User: My target is a hydrogenase expression/formation protein from Caldimicrobium thiodismutans, possibly one domain of it. Where does my nanobody sit on it?

Target: MAKVLILGLGNILLRDEGLGVKLLQELEKEFLFPEEVILHDGGTGAFFLLPYLFSAEKVIIIDAVKSGNSPGTILFEPLSALPRDTLEKISLHEIGLPDLLRILEFAGKNFEEIFLAGIEPKNLEVGLELSEEVKRAIPELKEKILSLLKEWGISFQRVSKAP

Starting nanobody: QVQLQESGGGLVQPGGSLRLSCAASGSIGDLYDMGWYRQAPGKQREPVAISRSDGDLLYAEPVKGRFTISRDNAQNKVYLQMNSLKPEDTAVYYCWLRNDFSPYSSWGQGTQVTVSS

Computed backbone of the complex, before any changes:
Amino acid sequence: MAKVLILGLGNILLRDEGLGVKLLQELEKEFLFPEEVILHDGGTGAFFLLPYLFSAEKVIIIDAVKSGNSPGTILFEPLSALPRDTLEKISLHEIGLPDLLRILEFAGKNFEEIFLAGIEPKNLEVGLELSEEVKRAIPELKEKILSLLKEWGISFQRVSKAP
Amino acid sequence: QVQLQESGGGLVQPGGSLRLSCAASGSIGDLYDMGWYRQAPGKQREPVAISRSDGDLLYAEPVKGRFTISRDNAQNKVYLQMNSLKPEDTAVYYCWLRNDFSPYSSWGQGTQVTVSS
Repeated sequence: MAKVLILGLGNILLRDEGLGVKLLQELEKEFLFPEEVILHDGGTGAFFLLPYLFSAEKVIIIDAVKSGNSPGTILFEPLSALPRDTLEKISLHEIGLPDLLRILEFAGKNFEEIFLAGIEPKNLEVGLELSEEVKRAIPELKEKILSLLKEWGISFQRVSKAP
Repeated sequence: QVQLQESGGGLVQPGGSLRLSCAASGSIGDLYDMGWYRQAPGKQREPVAISRSDGDLLYAEPVKGRFTISRDNAQNKVYLQMNSLKPEDTAVYYCWLRNDFSPYSSWGQGTQVTVSS
């Protein structure tokens, strides 16, 4: 029983920092996934992720990540291919992602795959609206996420928008 | 622990209707998704209709326009009105619930729906 976790991170009150949660919400509204796929709004709280991470074999993390690229740049990579500095910038407050993963490893949890599905942010001020650069990148990132799910053998369907 | 009890299945002719009910009890929590999955013989269990905690209603494409999910939050019940039933709707229908703060699903025992002339 392989469970897939799609995890949206970030603070929706800080413009582009909310993109992970907002894209997750779009996926929840647009698609009907099989039960083994869990879509979870993780916000920025690391403590509450543990049950979800323990339950999953494959993980996709959607987040705004500053990696030194221009705003709107997509970063879609397995975590093993990312520098530690990039991993430290994942939107978790109490502890960083590398430390969270170490805790899971000490507890005996290993993952088959973990991907970052990220976009370089432009604006992190207080506000609800995503920048134009991030908005323009979201359709491509969404398609990369869906393609990875298909590669993993996950069958899902688009919710029809009948006229 | 959450317990789910389905009712309302049965045998019906093509074009007929059935109404499924499910009551949830136990440690449900305040925010949860609830709905229906089905499993036909030799097939994987698949989603049919989901009532999300935020009020959104999601339908699988084969049932859209024919099935209607509704929800009574005060009684923790969900209903599935199934109209214009077809032989391909024949399956065991399972009530399903997942609290917004848990990765684990709760399942009913299932109720058989058979559409046959």

Advisor: The site spans the target's helical E28 and K29, a loop from F31 to E35, a patch around Y52, and the tail near S160. Both chains are numbered sequentially, without an antibody scheme. All structures and outcomes here are computed predictions, not binding measurements.

User: What does the first step, L58→Q with D100→R, do?

Advisor: In the binder, L58 in CDR2 rests on target L32, and D100 in CDR3 hydrogen-bonds through its backbone to target Y52. The pair is predicted to strengthen binding and is kept. Q58 retains target L32, reaches V159 and hydrogen-bonds to E28's backbone. R100 keeps the backbone bond and adds a salt bridge to target E28, while binder Y59 gains a backbone bond with target S160. Either mutation could be responsible.

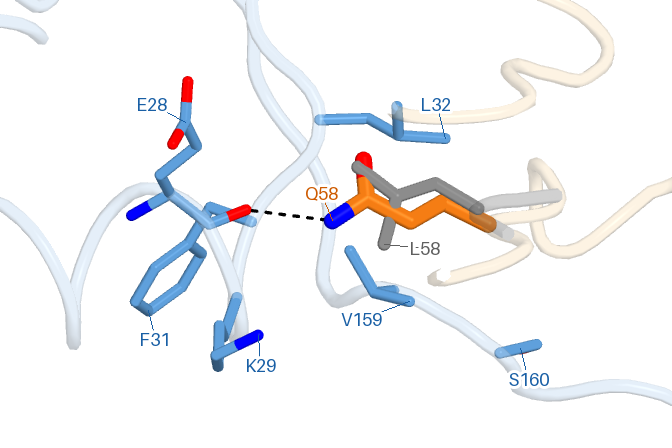
L58→Q, old side chain gray and new orange, with target E28, L32 and V159 in blue. Only one of the repeated predictions is pictured each time, with dashes for its possible hydrogen bonds; the text follows the consensus of the predictions, so the two can differ.

User: What about S102→Y with P103→I?

Advisor: In CDR3, S102's backbone bonds to target Y52, and P103 nestles against target P51, Y52 and S55. This scores below the best design so far. Y102 loses the bond and I103 loses target S55, suggesting a poorer loop fit.

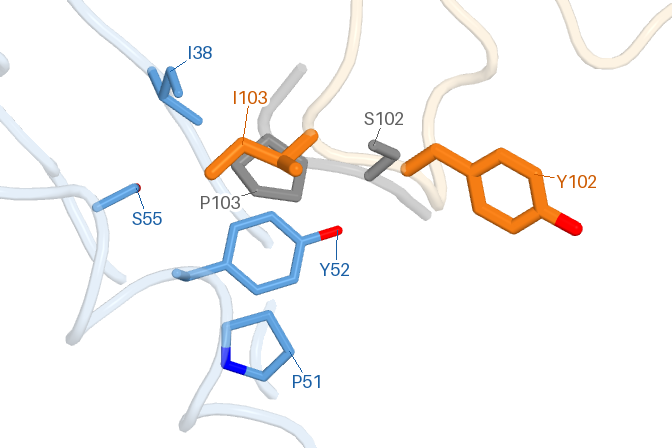
S102→Y and P103→I beside target P51, Y52 and S55.

User: And D56→Y?

Advisor: D56 in CDR2 currently forms a salt bridge with target K161. The mutation is predicted to be harmful. Tyrosine leans on target K29, which loses its salt bridge to binder D54, so packing seems a poor trade for charge pairing here.

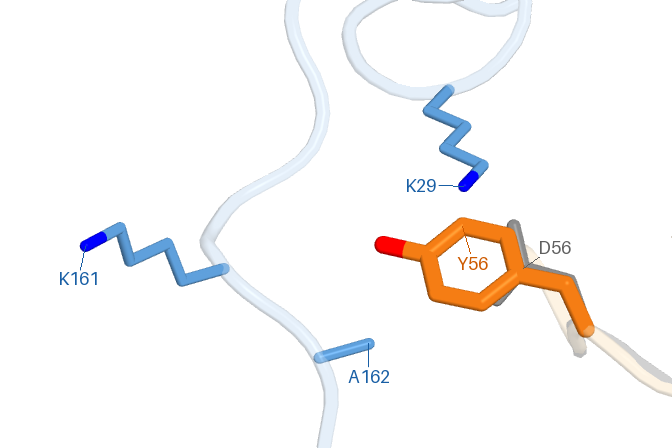
D56→Y with target K29, K161 and A162.

User: How does R52→K fare?

Advisor: R52 in CDR2 pairs with the negative charge of target E28. The swap is predicted to be harmless, but brings no gain and is not kept. Lysine preserves the salt bridge, which probably explains the tolerance.

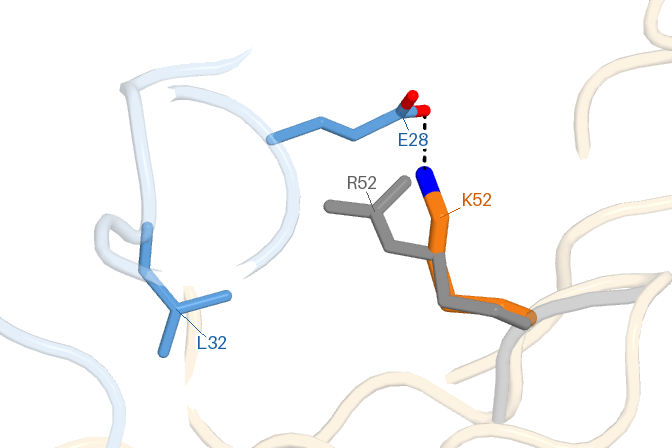
R52→K near target E28 and L32.

User: What happens with L57→I?

Advisor: L57 in CDR2 only grazes target S160, K161 and A162. The variant is predicted to bind worse. Isoleucine brushes just target K161, but such faint contacts hardly explain the result.

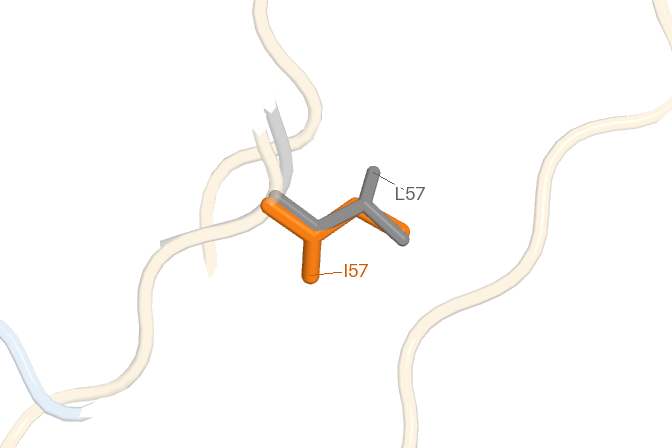
L57→I, with no target residue close enough to draw.

User: And Q58→N together with Y59→G?

Advisor: Q58 touches target E28, L32 and V159; its CDR2 neighbor Y59 pairs backbones with target S160 and lies against A162. The combination is inferior by the score. Their hydrogen bonds survive, but packing against target L32 and A162 disappears. The smaller side chains may cover too little surface, and glycine may loosen the strand.

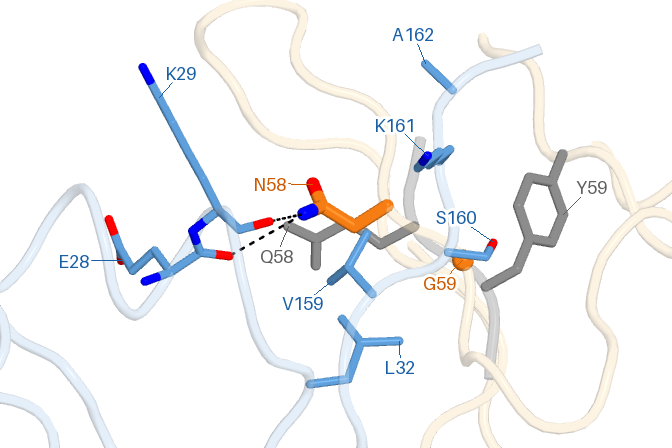
Q58→N and Y59→G with target E28, L32, S160 and A162.

User: What does F101→P do?

Advisor: F101 in CDR3 makes a backbone hydrogen bond to target Y52. Proline is predicted to weaken binding. It holds no lasting target contact, plausibly because its ring removes the backbone NH and restricts the loop's shape.

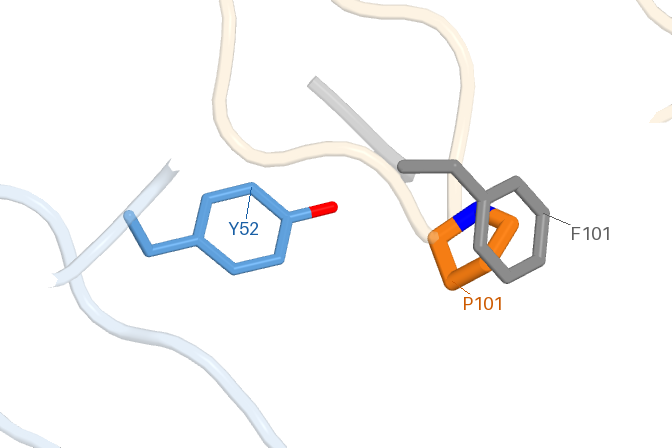
F101→P beside target Y52.

User: How about P103→M with Y104→H?

Advisor: P103 sits on target P51, Y52 and S55, a patch that Y104 only skims. The pair scores below the best design so far. M103 shifts to target I38 and Y52, and H104 has no steady contact. Leaving target P51 and S55 may be the cost.

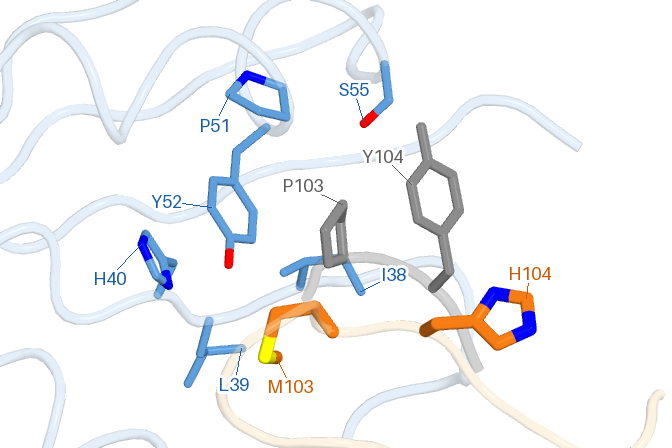
P103→M and Y104→H with target I38, P51, Y52 and S55.

User: And Q58→Y?

Advisor: Q58 bonds to the backbone of target E28 while touching L32 and V159. Tyrosine is predicted to be very harmful. The nanobody can no longer be placed reliably, so its new contacts are unknown; the ring may be too bulky for this spot.

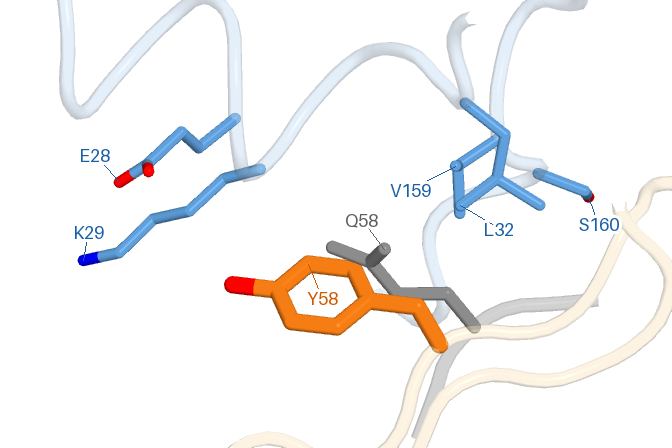
Q58→Y with target E28, L32 and V159.

User: What comes of P103→Q with Y104→M?

Advisor: Again, P103 covers target P51, Y52 and S55, with Y104 at the fringe. This step scores about level and is set aside. Q103 meets target I38 and Y52 and hydrogen-bonds to H40 and the L39 backbone, while M104 finds no stable partner. The new bonds may offset the lost proline packing and binder S102's lost bond to target Y52.

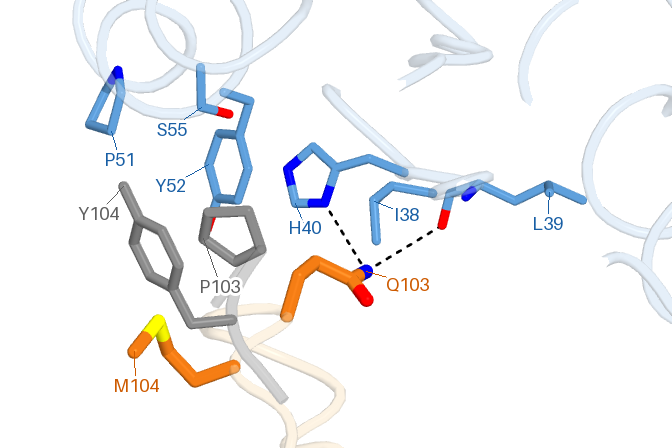
P103→Q and Y104→M with target I38, L39, H40 and Y52.

User: And P103→S?

Advisor: This replaces the same ring on target P51, Y52 and S55, and is predicted to weaken binding greatly. Serine touches only target Y52, apparently giving up proline's packing and rigidity with nothing in return.

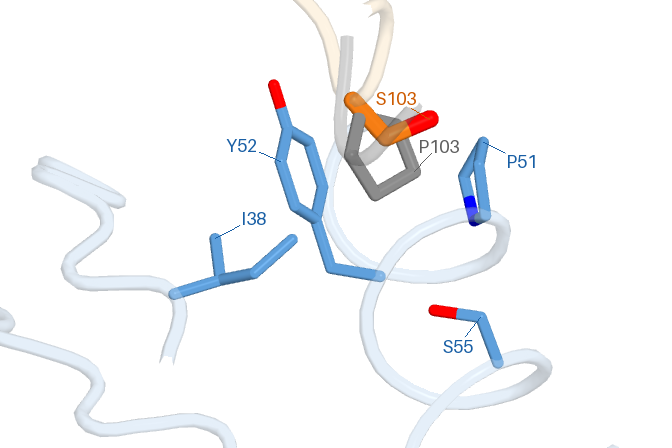
P103→S near target P51, Y52 and S55.

User: What about R100→D with S102→M?

Advisor: Both old residues bond through their backbones to target Y52, and R100 also pairs with target E28. Predicted binding is about unchanged, and neither mutation is kept. Both backbone bonds persist while the salt bridge goes. That bridge therefore looks dispensable, unless M102 compensates.

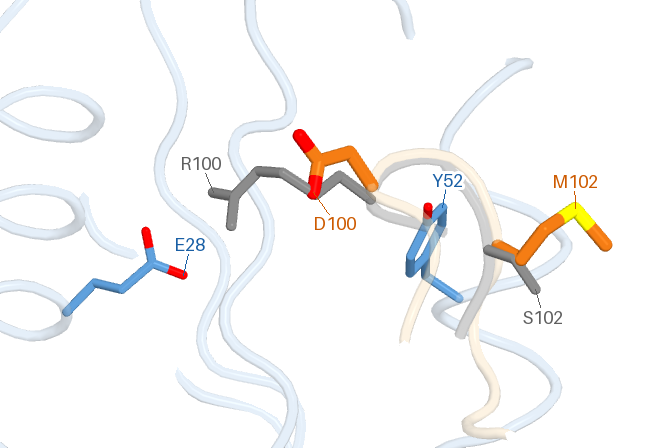
R100→D and S102→M with target E28 and Y52.

User: How does R52→H do?

Advisor: R52 has its own salt bridge to target E28. With histidine, the design is predicted to bind far worse. H52 scarcely reaches that glutamate, and binder Y59 loses its backbone pairing with target S160. Since lysine is tolerated, this position probably needs a long, positive side chain; histidine is shorter and mostly neutral.

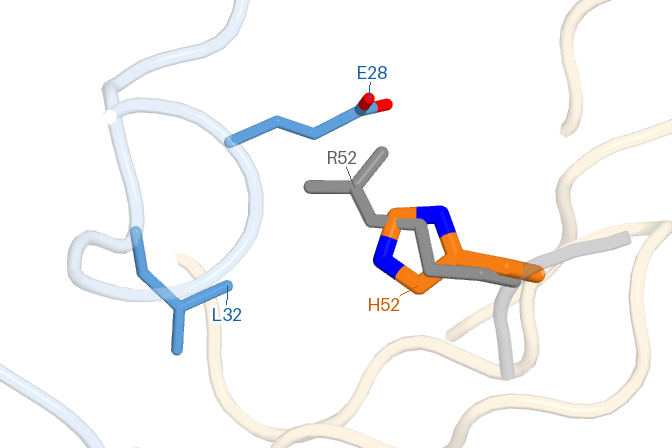
R52→H near target E28 and L32.

User: And D33→N?

Advisor: D33 in CDR1 puts a negative charge near the similarly charged target E28. Neutralizing it is predicted to make little difference, so aspartate stays. N33 has no persistent target contact, and the repulsion it removes is presumably minor.

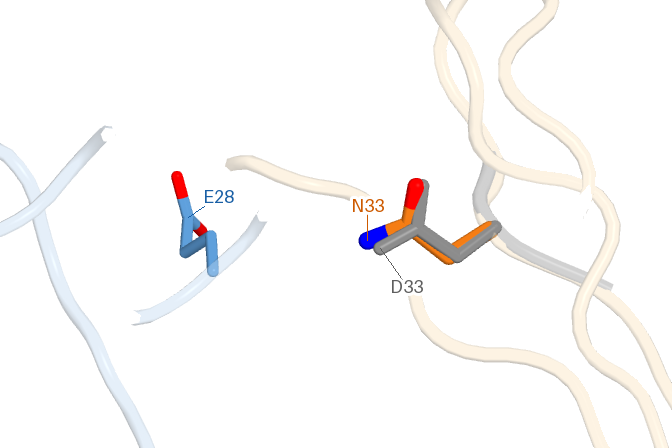
D33→N beside target E28.

User: What does P103→M do alone?

Advisor: Starting from proline's fit against target P51, Y52 and S55, the change is predicted to be harmful. Methionine keeps target P51 and Y52 but misses S55. It may fall short because it lacks the compensating hydrogen bonds seen with glutamine.

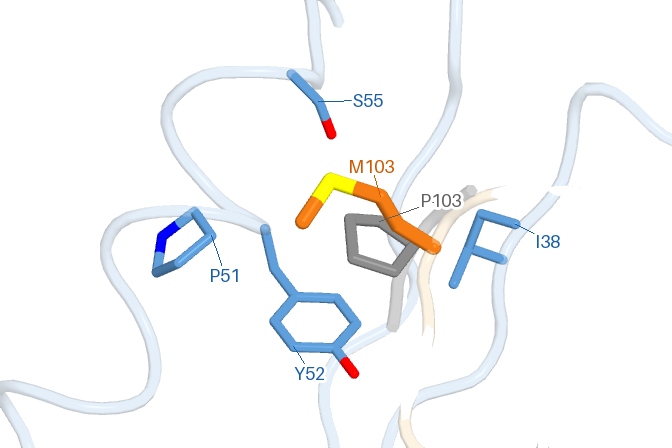
P103→M with target P51, Y52 and S55.

User: How about Y59→V?

Advisor: Y59 pairs backbones with target S160 and rests on A162. Valine is superior by the score and joins the best design so far. It keeps the pairing, while binder L57 gains a backbone bond with target A162. In the framework, binder E46 and P47 gain contacts with target Q157 and F33 respectively, though binder E61 loses hydrogen bonds. Unlike glycine, valine favors an extended strand, which may help alignment with the target's tail.

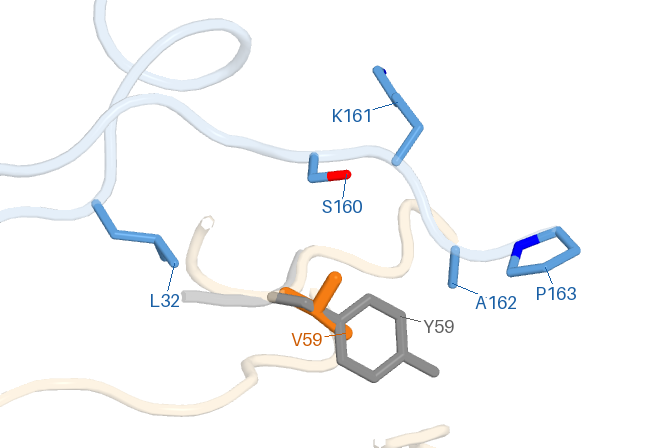
Y59→V with target S160, K161 and A162.

User: And I28→V?

Advisor: Binder I28 in CDR1 has no steady contact with the target. The mutation is predicted to be helpful and is carried forward. Valine makes no steady contact either. Binder A60 settles against target Q157, while binder D54 and D56 lose their salt bridges and L57 its new backbone bond. These contacts do not explain the gain.

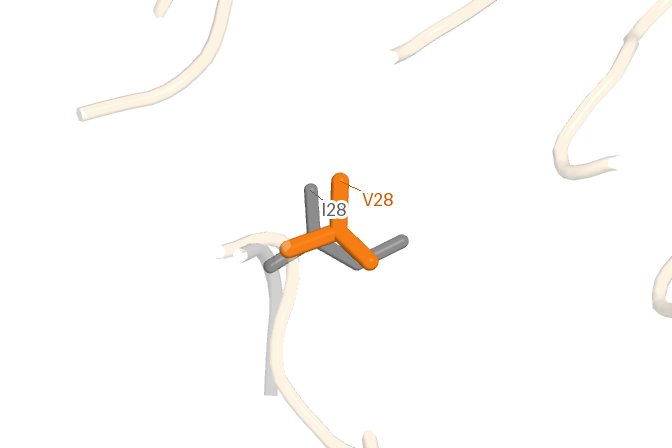
I28→V, with no target residue close enough to draw.

User: What about V59→L with F101→Y?

Advisor: V59 and F101 bond through their backbones to target S160 and Y52 respectively. The pair scores about the same as the best design so far and is not adopted. Both bonds remain, probably because these similar side chains preserve the backbone's shape.

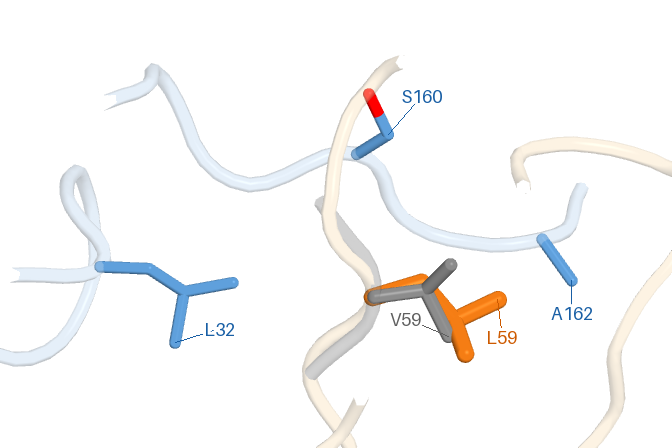
V59→L near target L32, S160 and A162.

User: Which design is best overall?

Advisor: The one carrying I28→V, L58→Q, Y59→V and D100→R. It is predicted to bind far better than the start, with a confidently modelled interface.

Final nanobody: QVQLQESGGGLVQPGGSLRLSCAASGSVGDLYDMGWYRQAPGKQREPVAISRSDGDLQVAEPVKGRFTISRDNAQNKVYLQMNSLKPEDTAVYYCWLRNRFSPYSSWGQGTQVTVSS

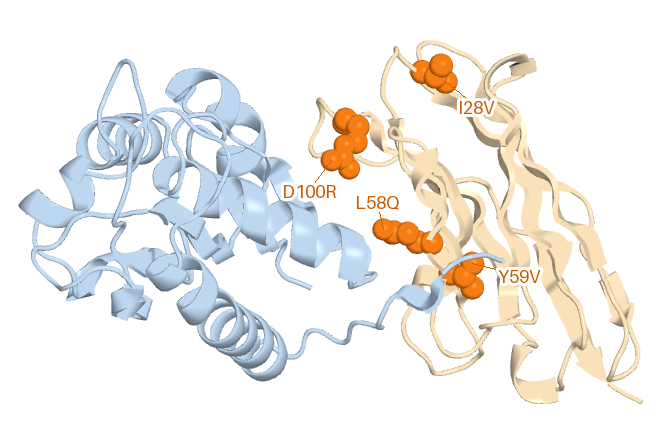
The final complex, target pale blue and binder pale orange, with mutated side chains as orange spheres.

User: What does this target want from a binder?

Advisor: In CDR2, the predictions favor arginine or lysine at 52 facing target E28, glutamine at 58 against target L32 and V159, and valine or perhaps leucine at 59, pairing backbones with target S160. In CDR3, they favor a backbone at 100 to 102 that bonds to target Y52, with some freedom of side chain, and proline at 103 on target P51, Y52 and S55. Binder framework residues Y37, P47 and W107 cover the target's L32 to E35 stretch, though no step tests them. Valine at binder 28 is favored for unclear reasons.

In the binder, the predictions argue most strongly against histidine at 52, tyrosine at 58 and serine at 103. They also disfavor tyrosine at 56, isoleucine at 57, proline at 101, methionine at 103, and shrinking 58 and 59 together.